Engineer: The target is bacterial Cu-Zn superoxide dismutase: MRPLLLLGVAAMLAGCASAPADRGPLSAEATLKDKDGKQVGVATLIETTEGVRLAVTGFRLPPGAHGLHIHAVGLCEPPEFTSAGAHFNPGGKQHGRMNPAGAHAGDLPNLVVAASGQGGLDITTKAITLSAGPNSVLDKPTALVVHANPDDDKTDPTGNSGGRIACGVITK

The starting minibinder is: GEEEEEEEAEELARAMAKQFLKLLKAARKRMKKGGGDPDKYRKDLEFLAYILRLFIKVLAEAQ

A model of the two together, with the target as the first chain:
């Protein structure tokens, strides 16, 4: 009985000592490139107890509101970026945060770009995770995509957001 | 060409600096606004550090 108890305690202490918590919170990033391969933005994702914090910085983008979505396939093949597939949608829902049958887990607020060509977004969402699970954007490669037109937040399948003008694979 | 690439790199650096200053100002405002939660302010600064590392990586690649 005593040797088994000592082995159990040693295993617990060894497990705690090797925990990867010293690596900081789960994080991910994307570098957004346009159809010509020019960098037009960056995104940082950090998983917290309140959800995933996502910050997007856009530059050299057309002024106006642009649909912004996580797509299900982590491939960004120019010029059309159709390689990124459909919106990330593990829940099998329709498009739109204002749609009663929505939303896709990958549906995000529009990226609003000023006359200078610069835009920013800083949100926290519980619709996705970086940790493993059905809504993880890292278990299988995914991509962040900027669209030509505003997302109307309502119309399946894309919110009438139009073509894809920038794409970046979400990576650890 | 070479002149166009230098202008693009400078524009990129300026855009990143401007955006980073906006994020920093917003974090400082949150800290002041209610005697903000010290843990939440620390989380803001940690997040800004991740953003800054990415900006540095992008600017290094633009050279």
């Amino acid at each position: 009985m005593r040797p088994l108890l000592l082995l159990g305690v040693a295993a617990m202490l060894a497990g705690c000592a090797s925990a990867p918590a010293d690596r900081g919170p789960l994080s991910a990033e994307a570098t957004l490139k346009d159809k010509d391969g020019k960098q037009v933005g960056v995104a940082t994702l950090i998983e917290t107890t309140e959800g995933v914090r996502l910050a997007v910085t856009g530059f050299r983008l057309p002024p106006g509101a642009h649909g912004l979505h996580i797509h299900a396939v982590g491939l960004c093949e120019p010029p059309e970026f159709t390689s990124a597939g459909a919106h990330f949608n593990p829940g099998g829902k329709q498009h739109g945060r204002m749609n009663p049958a929505g939303a896709h887990a990958g549906d995000l607020p529009n990226l609003v770009v000023a006359a200078s060509g610069q835009g920013g977004l800083d949100i926290t969402t519980k619709a996705i995770t970086l940790s493993a699970g059905p809504n993880s954007v890292l278990d299988k490669p995914t991509a962040l995509v900027v669209h030509a037109n505003p997302d109307d937040d309502k119309t399946d399948p894309t919110g009438n957001s139009g073509g894809r003008i920038a794409c970046g694979v979400i990576t650890k | 060409g070479e002149e166009e690439e230098e202008e693009e790199a400078e524009e990129l650096a300026r855009a990143m600096a401007k955006q980073f200053l906006k994020l920093l100002k917003a974090a400082r405002k949150r800290m002041k606004k209610g005697g903000g939660d010290p843990d939440k302010y620390r989380k803001d600064l940690e997040f800004l550090a991740y953003i800054l590392r990415l900006f540095i990586k992008v600017l290094a690649e633009a050279q």

Analyst: All structures and binding effects here are predictions, not measurements.

Engineer: The first trial puts F47->M and E61->Q into the binder's second helix. What happens?

Analyst: Predicted binding is reduced. Neither the start nor the variant has a reliable placement on the target, so contacts cannot explain it. The start remains the template, the best design so far.

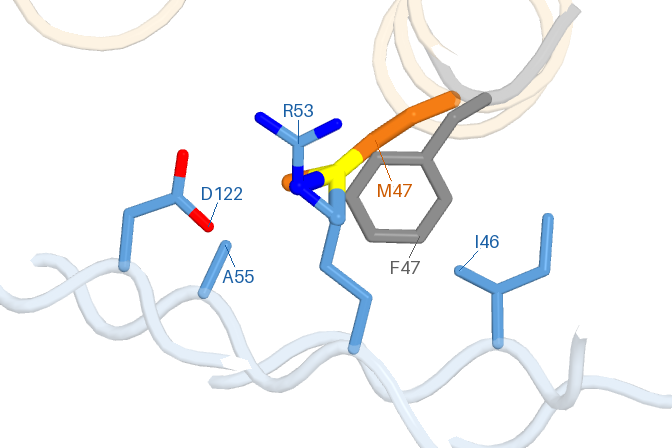
F47->M near target I46, R53, A55 and D122, with the old binder overlaid on the new pose; old side chains are gray, new ones orange and target residues blue. Throughout, dashed lines are the polar contacts of just the one model drawn; the description keeps to bonds found in a majority of the models.

Engineer: What about F47->T with I51->T?

Analyst: This variant is predicted to bind more weakly. Two hydrophobic side chains become smaller and more polar, but the placement is still too uncertain to interpret.

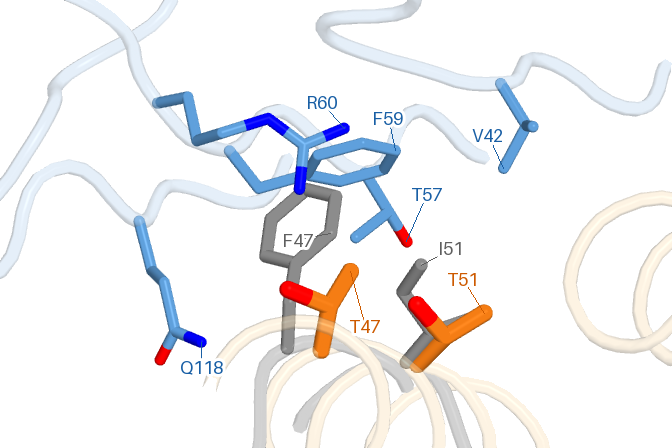
F47->T and I51->T, old binder overlaid on the new pose, with target V42, T57 and F59.

Engineer: And A15->G in the first helix, with D44->N in the second?

Analyst: Predicted binding is reduced, again without a dependable pose. Glycine generally destabilizes helices, which might contribute.

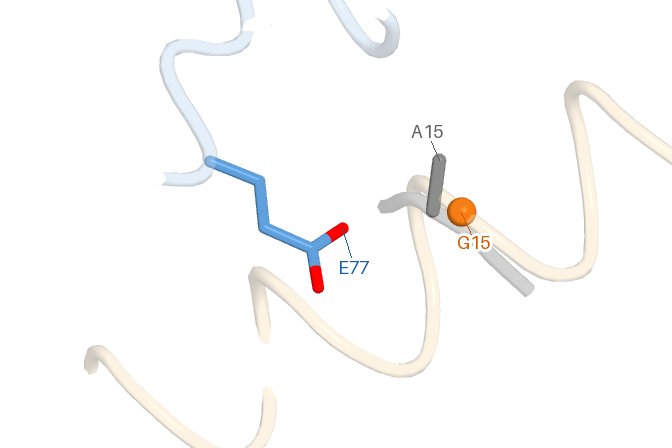
A15->G, old binder overlaid on the new pose, with target E77.

Engineer: Next come L12->I and K18->D, both in the first helix.

Analyst: Predicted binding is improved, and a definite pose emerges. Binder I12 rests against target F59, a natural hydrophobic pairing, while binder D18 grazes target Q118. Either edit could be responsible, and both enter the template.

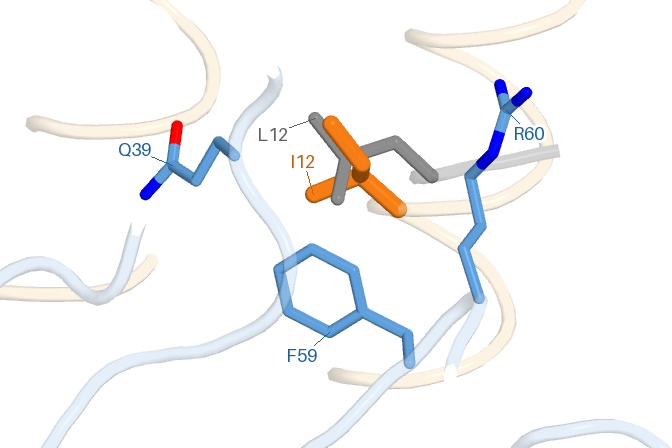
L12->I with target Q39, F59 and R60.

Engineer: How do F47->D and V58->S fare?

Analyst: Predicted binding is greatly reduced. In the template, binder F47 covers target T44, I46, R53 and A55, and binder V58 meets target V42. With both made polar, the pose becomes uncertain, though neither edit can be blamed alone.

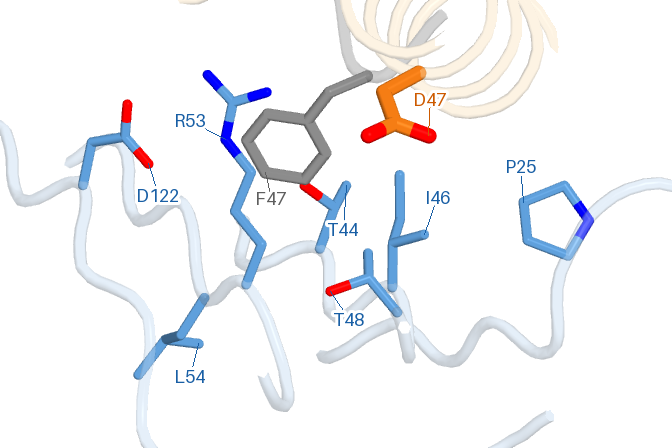
F47->D with target T44, I46 and R53.

Engineer: What of F47->Y and L54->K?

Analyst: The variant is predicted to bind far more weakly, with no settled placement. Tyrosine adds a hydroxyl to the ring at binder position 47. Binder L54 lay against target E29 and V42; lysine could pair with the glutamate, but may suit the valine poorly.

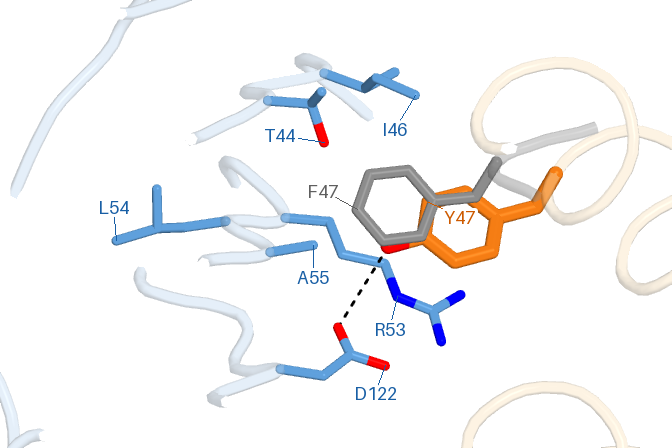
F47->Y with target T44, I46, R53 and A55.

Engineer: Suppose the first helix takes I12->V and M16->I.

Analyst: Predicted binding falls sharply. Binder I12 lay against target F59, and binder M16 brushed target T57 and F59; now no pose is dependable. Both replacements are shorter, so they may reach that surface less well.

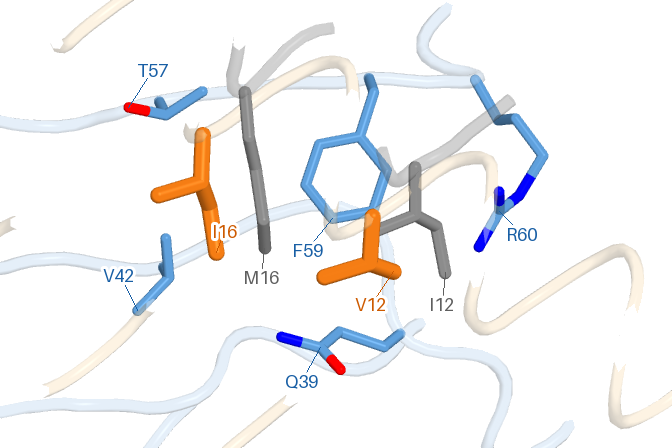
I12->V and M16->I with target V42, T57 and F59.

Engineer: And L54->V together with V58->S?

Analyst: Predicted binding is greatly improved, and both edits join the template. Binder position 54 keeps target E29 but shifts from V42 to T44. Binder position 58 trades nonpolar contact with target V42 for a hydrogen bond to Q39, and binder K57 now reaches target E29. Perhaps the smaller side chains let the helix settle better. Evidently S58 can be accommodated, despite its earlier showing alongside D47.

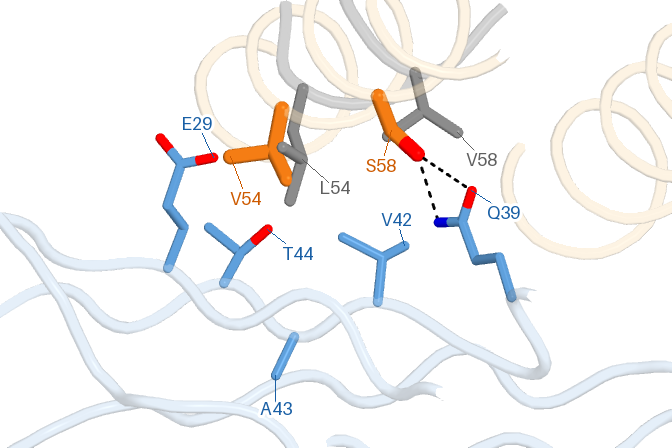
L54->V and V58->S with target E29, Q39, V42 and T44.

Engineer: What do Q19->P and K43->A do?

Analyst: They leave a design predicted to bind much more weakly, its placement unclear. Binder Q19 sat against target T57, whereas binder K43 only skimmed target R53. Proline disrupts a helix's backbone hydrogen bonding, making it the likelier cause.

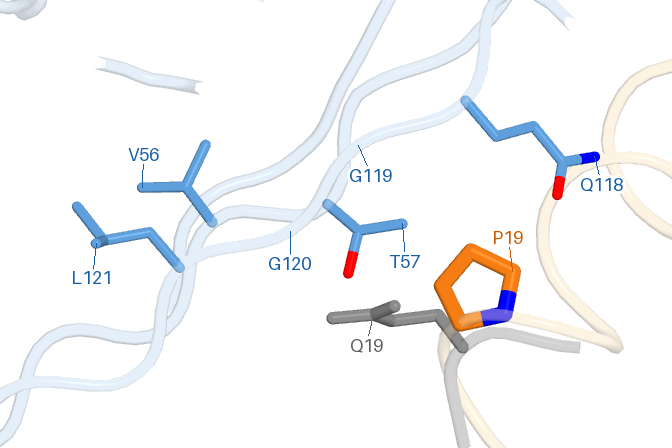
Q19->P with target V56, T57 and Q118.

Engineer: The next trial pairs F47->T with Y50->P.

Analyst: Predicted binding is reduced. Binder T47 keeps target I46 and hydrogen-bonds to R53, but gives up A55. Binder P50 retains target S27 and I46 while losing P25. Binder I51 gains target I46, yet binder F55 and K57 lose target T57 and E29, respectively. Those distant changes suggest that proline distorts the helix.

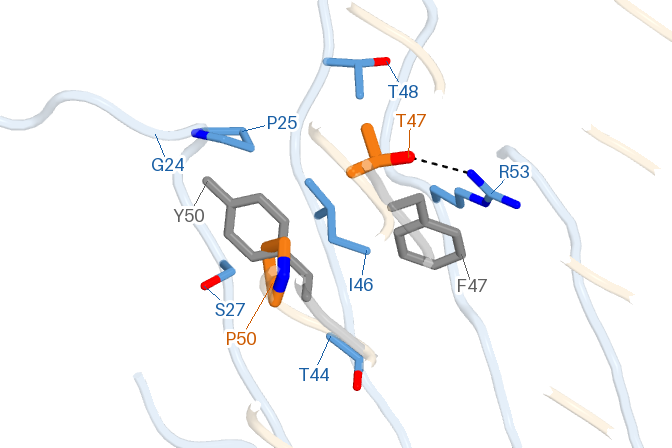
F47->T and Y50->P with target P25, S27, I46 and R53.

Engineer: How about I12->T and F55->Y?

Analyst: This design is predicted to bind more weakly, despite new hydrogen bonds. Binder T12 stays on target F59 and bonds to R60, which also gains a backbone hydrogen bond with binder E8. Binder Y55 keeps target V42 but hydrogen-bonds to T57, where phenylalanine simply packed. The bonds may not repay the cost of stripping water from the new hydroxyls.

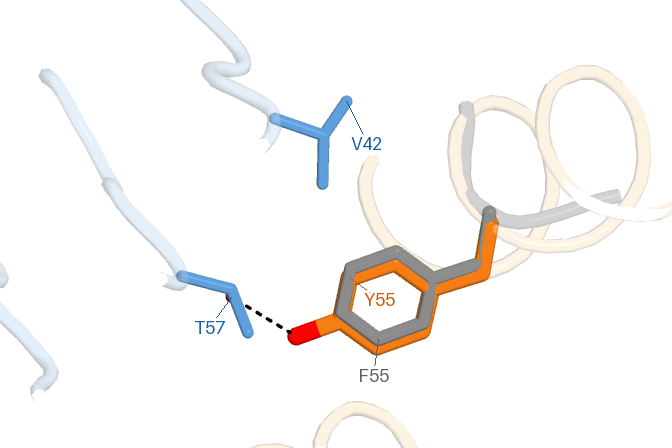
F55->Y with target V42 and T57.

Engineer: Now E11->T in the first helix, and A62->I in the terminal loop?

Analyst: Predicted binding is improved, so the template takes both. Binder T11 still lies against target R60, although the glutamate's salt bridge is gone. Binder I62 lightly touches target Q39, where alanine had no steady contact, and binder S58 adds a backbone hydrogen bond with Q39. That end may be better anchored, but the edits' contributions cannot be separated.

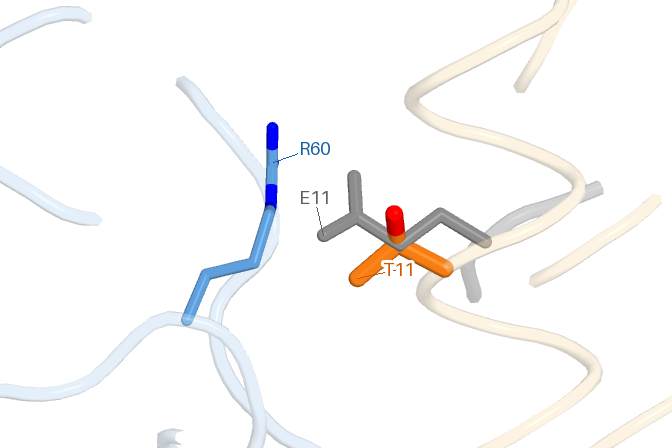
E11->T with target R60.

Engineer: What follows from F47->D with Y50->T?

Analyst: Predicted binding is essentially unchanged, and the template stays. Binder D47 loses target T44 and A55, keeps I46 and R53, and forms a salt bridge with the arginine. Binder T50 keeps only target I46, losing P25 and S27. Binder D18 loses its hydrogen bond to target Q118, binder V54 its contact with target V42, and binder S58 its backbone bond with target Q39. The new charge pairing may offset these losses.

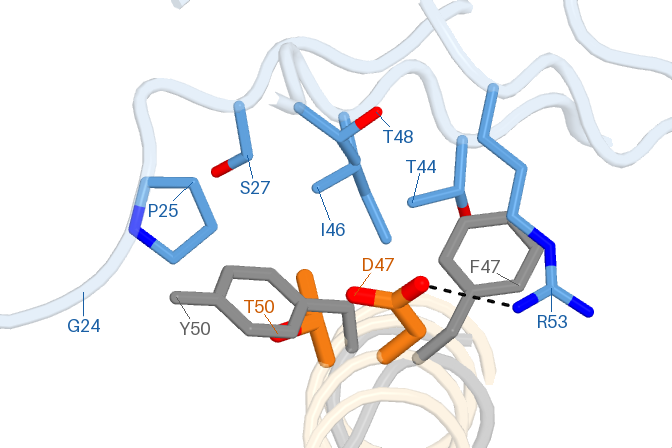
F47->D and Y50->T with target P25, S27, I46 and R53.

Engineer: And F47->D with A15->N?

Analyst: Predicted binding drops steeply, and the pose, including the contacts at binder position 47, is no longer reliable. Binder A15 fitted against target F59 and Q118. Since this template just tolerated D47, the larger, polar asparagine is the stronger suspect, possibly crowding a tight spot.

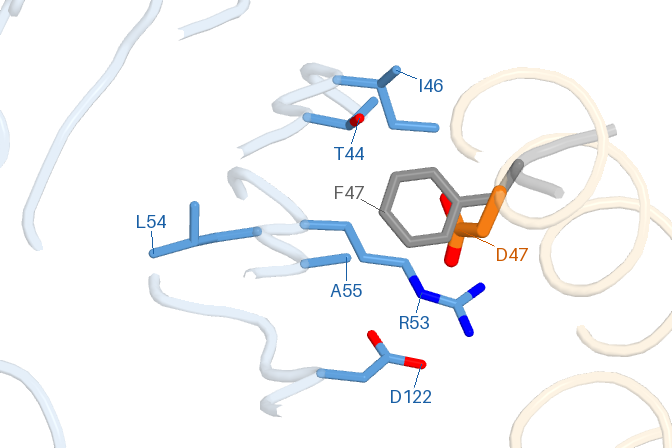
F47->D, variant overlaid on the earlier pose, with target T44, I46, R53 and A55.

Engineer: What if F47->D comes with E5->K?

Analyst: Predicted binding is about the same, so neither is kept. Binder position 5 has no steady target contact either way. Binder D47 again exchanges target T44 and A55 for a salt bridge with R53, which may compensate. Binder M16, D18 and Y50 lose their contacts with target V42, Q118 and S27, respectively.

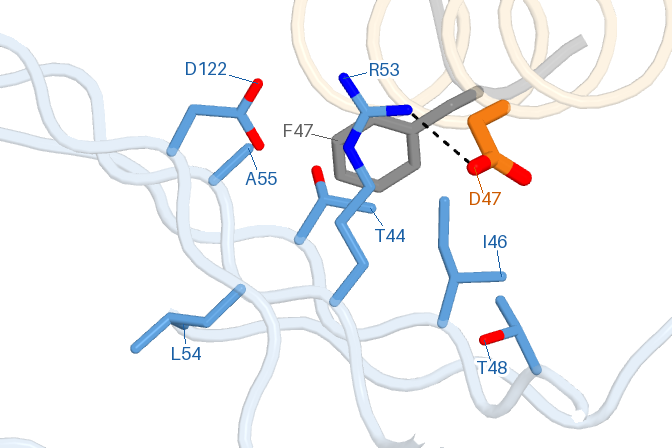
F47->D with target T44, I46, R53 and A55.

Engineer: What about Y50->I and I51->K?

Analyst: The variant is predicted to bind far more weakly and has no clear placement. Binder Y50 spanned target P25, S27 and I46, while binder I51 sat on target T44 and A55. Threonine was tolerated at binder position 50 alongside D47, so I suspect the lysine, which brings a charge to a snug, uncharged patch.

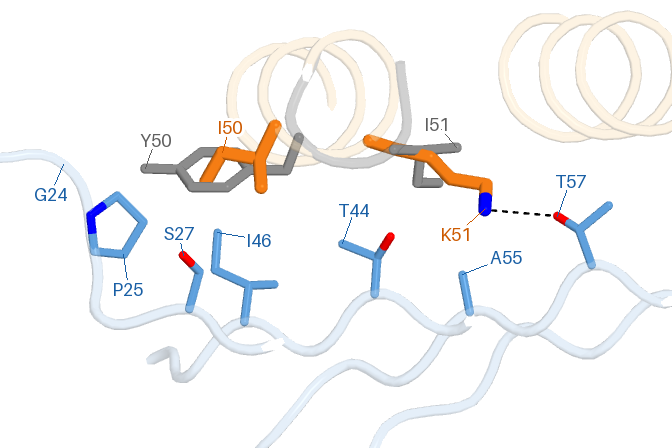
Y50->I and I51->K with target P25, S27, T44, I46 and A55.

Engineer: And I12->L with M16->W?

Analyst: Predicted binding is greatly reduced. Binder L12 still meets target F59, but binder W16 only grazes target T57, whereas methionine lay against V42. Binder E8 loses its packing with target R60, binder D18 its hydrogen bond to target Q118, and binder S58 its backbone bond with target Q39. The bulky tryptophan may displace the helix, though leucine could also contribute.

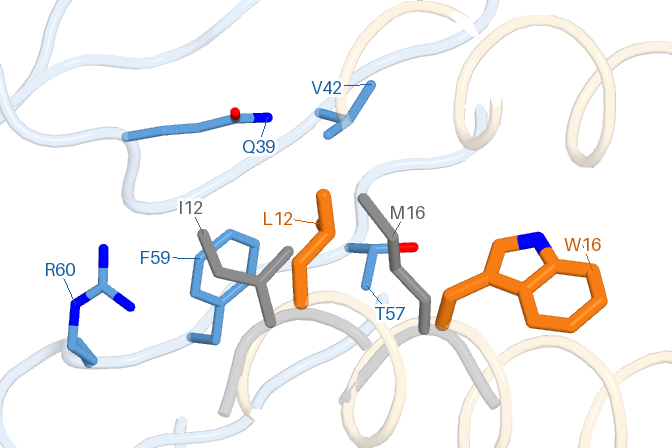
I12->L and M16->W with target V42, T57, F59 and R60.

Engineer: Which design is best overall?

Analyst: The template carrying E11->T, L12->I, K18->D, L54->V, V58->S and A62->I. It has a confident modelled interface and is predicted to bind far more tightly than the start.

Its sequence is: GEEEEEEEAETIARAMADQFLKLLKAARKRMKKGGGDPDKYRKDLEFLAYILRVFIKSLAEIQ

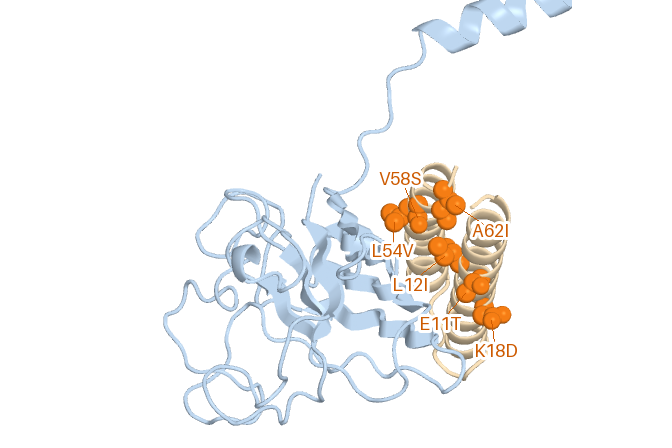
The final complex, target pale blue and binder pale orange, with side chains that differ from the start as orange spheres.

Engineer: What does this target want from a binder?

Analyst: The predictions favor two unbroken helices laying nonpolar side chains across the target's strands. In the first, binder I12 and small A15 meet target F59, and flexible M16 meets target V42. In the second, binder I51, compact V54 and aromatic F55 cover target V42, T44, A55 and T57. Binder F47 and Y50 flank target I46, but seem more adaptable: the final template tolerates aspartate at 47, apparently through target R53.

Polar partners complete the modelled interface. Binder E8, D44 and K57 form salt bridges with target R60, R53 and E29, respectively. Binder D18, Q19 and S58 hydrogen-bond to target Q118, the V56 backbone and Q39.

Because edits came in pairs, the cautions are inferences. The predictions disfavor helical prolines, lysine at binder 51 or 54, a larger polar residue at 15, replacing I12 or M16, and adding hydroxyls at 12 and 55 merely to gain hydrogen bonds.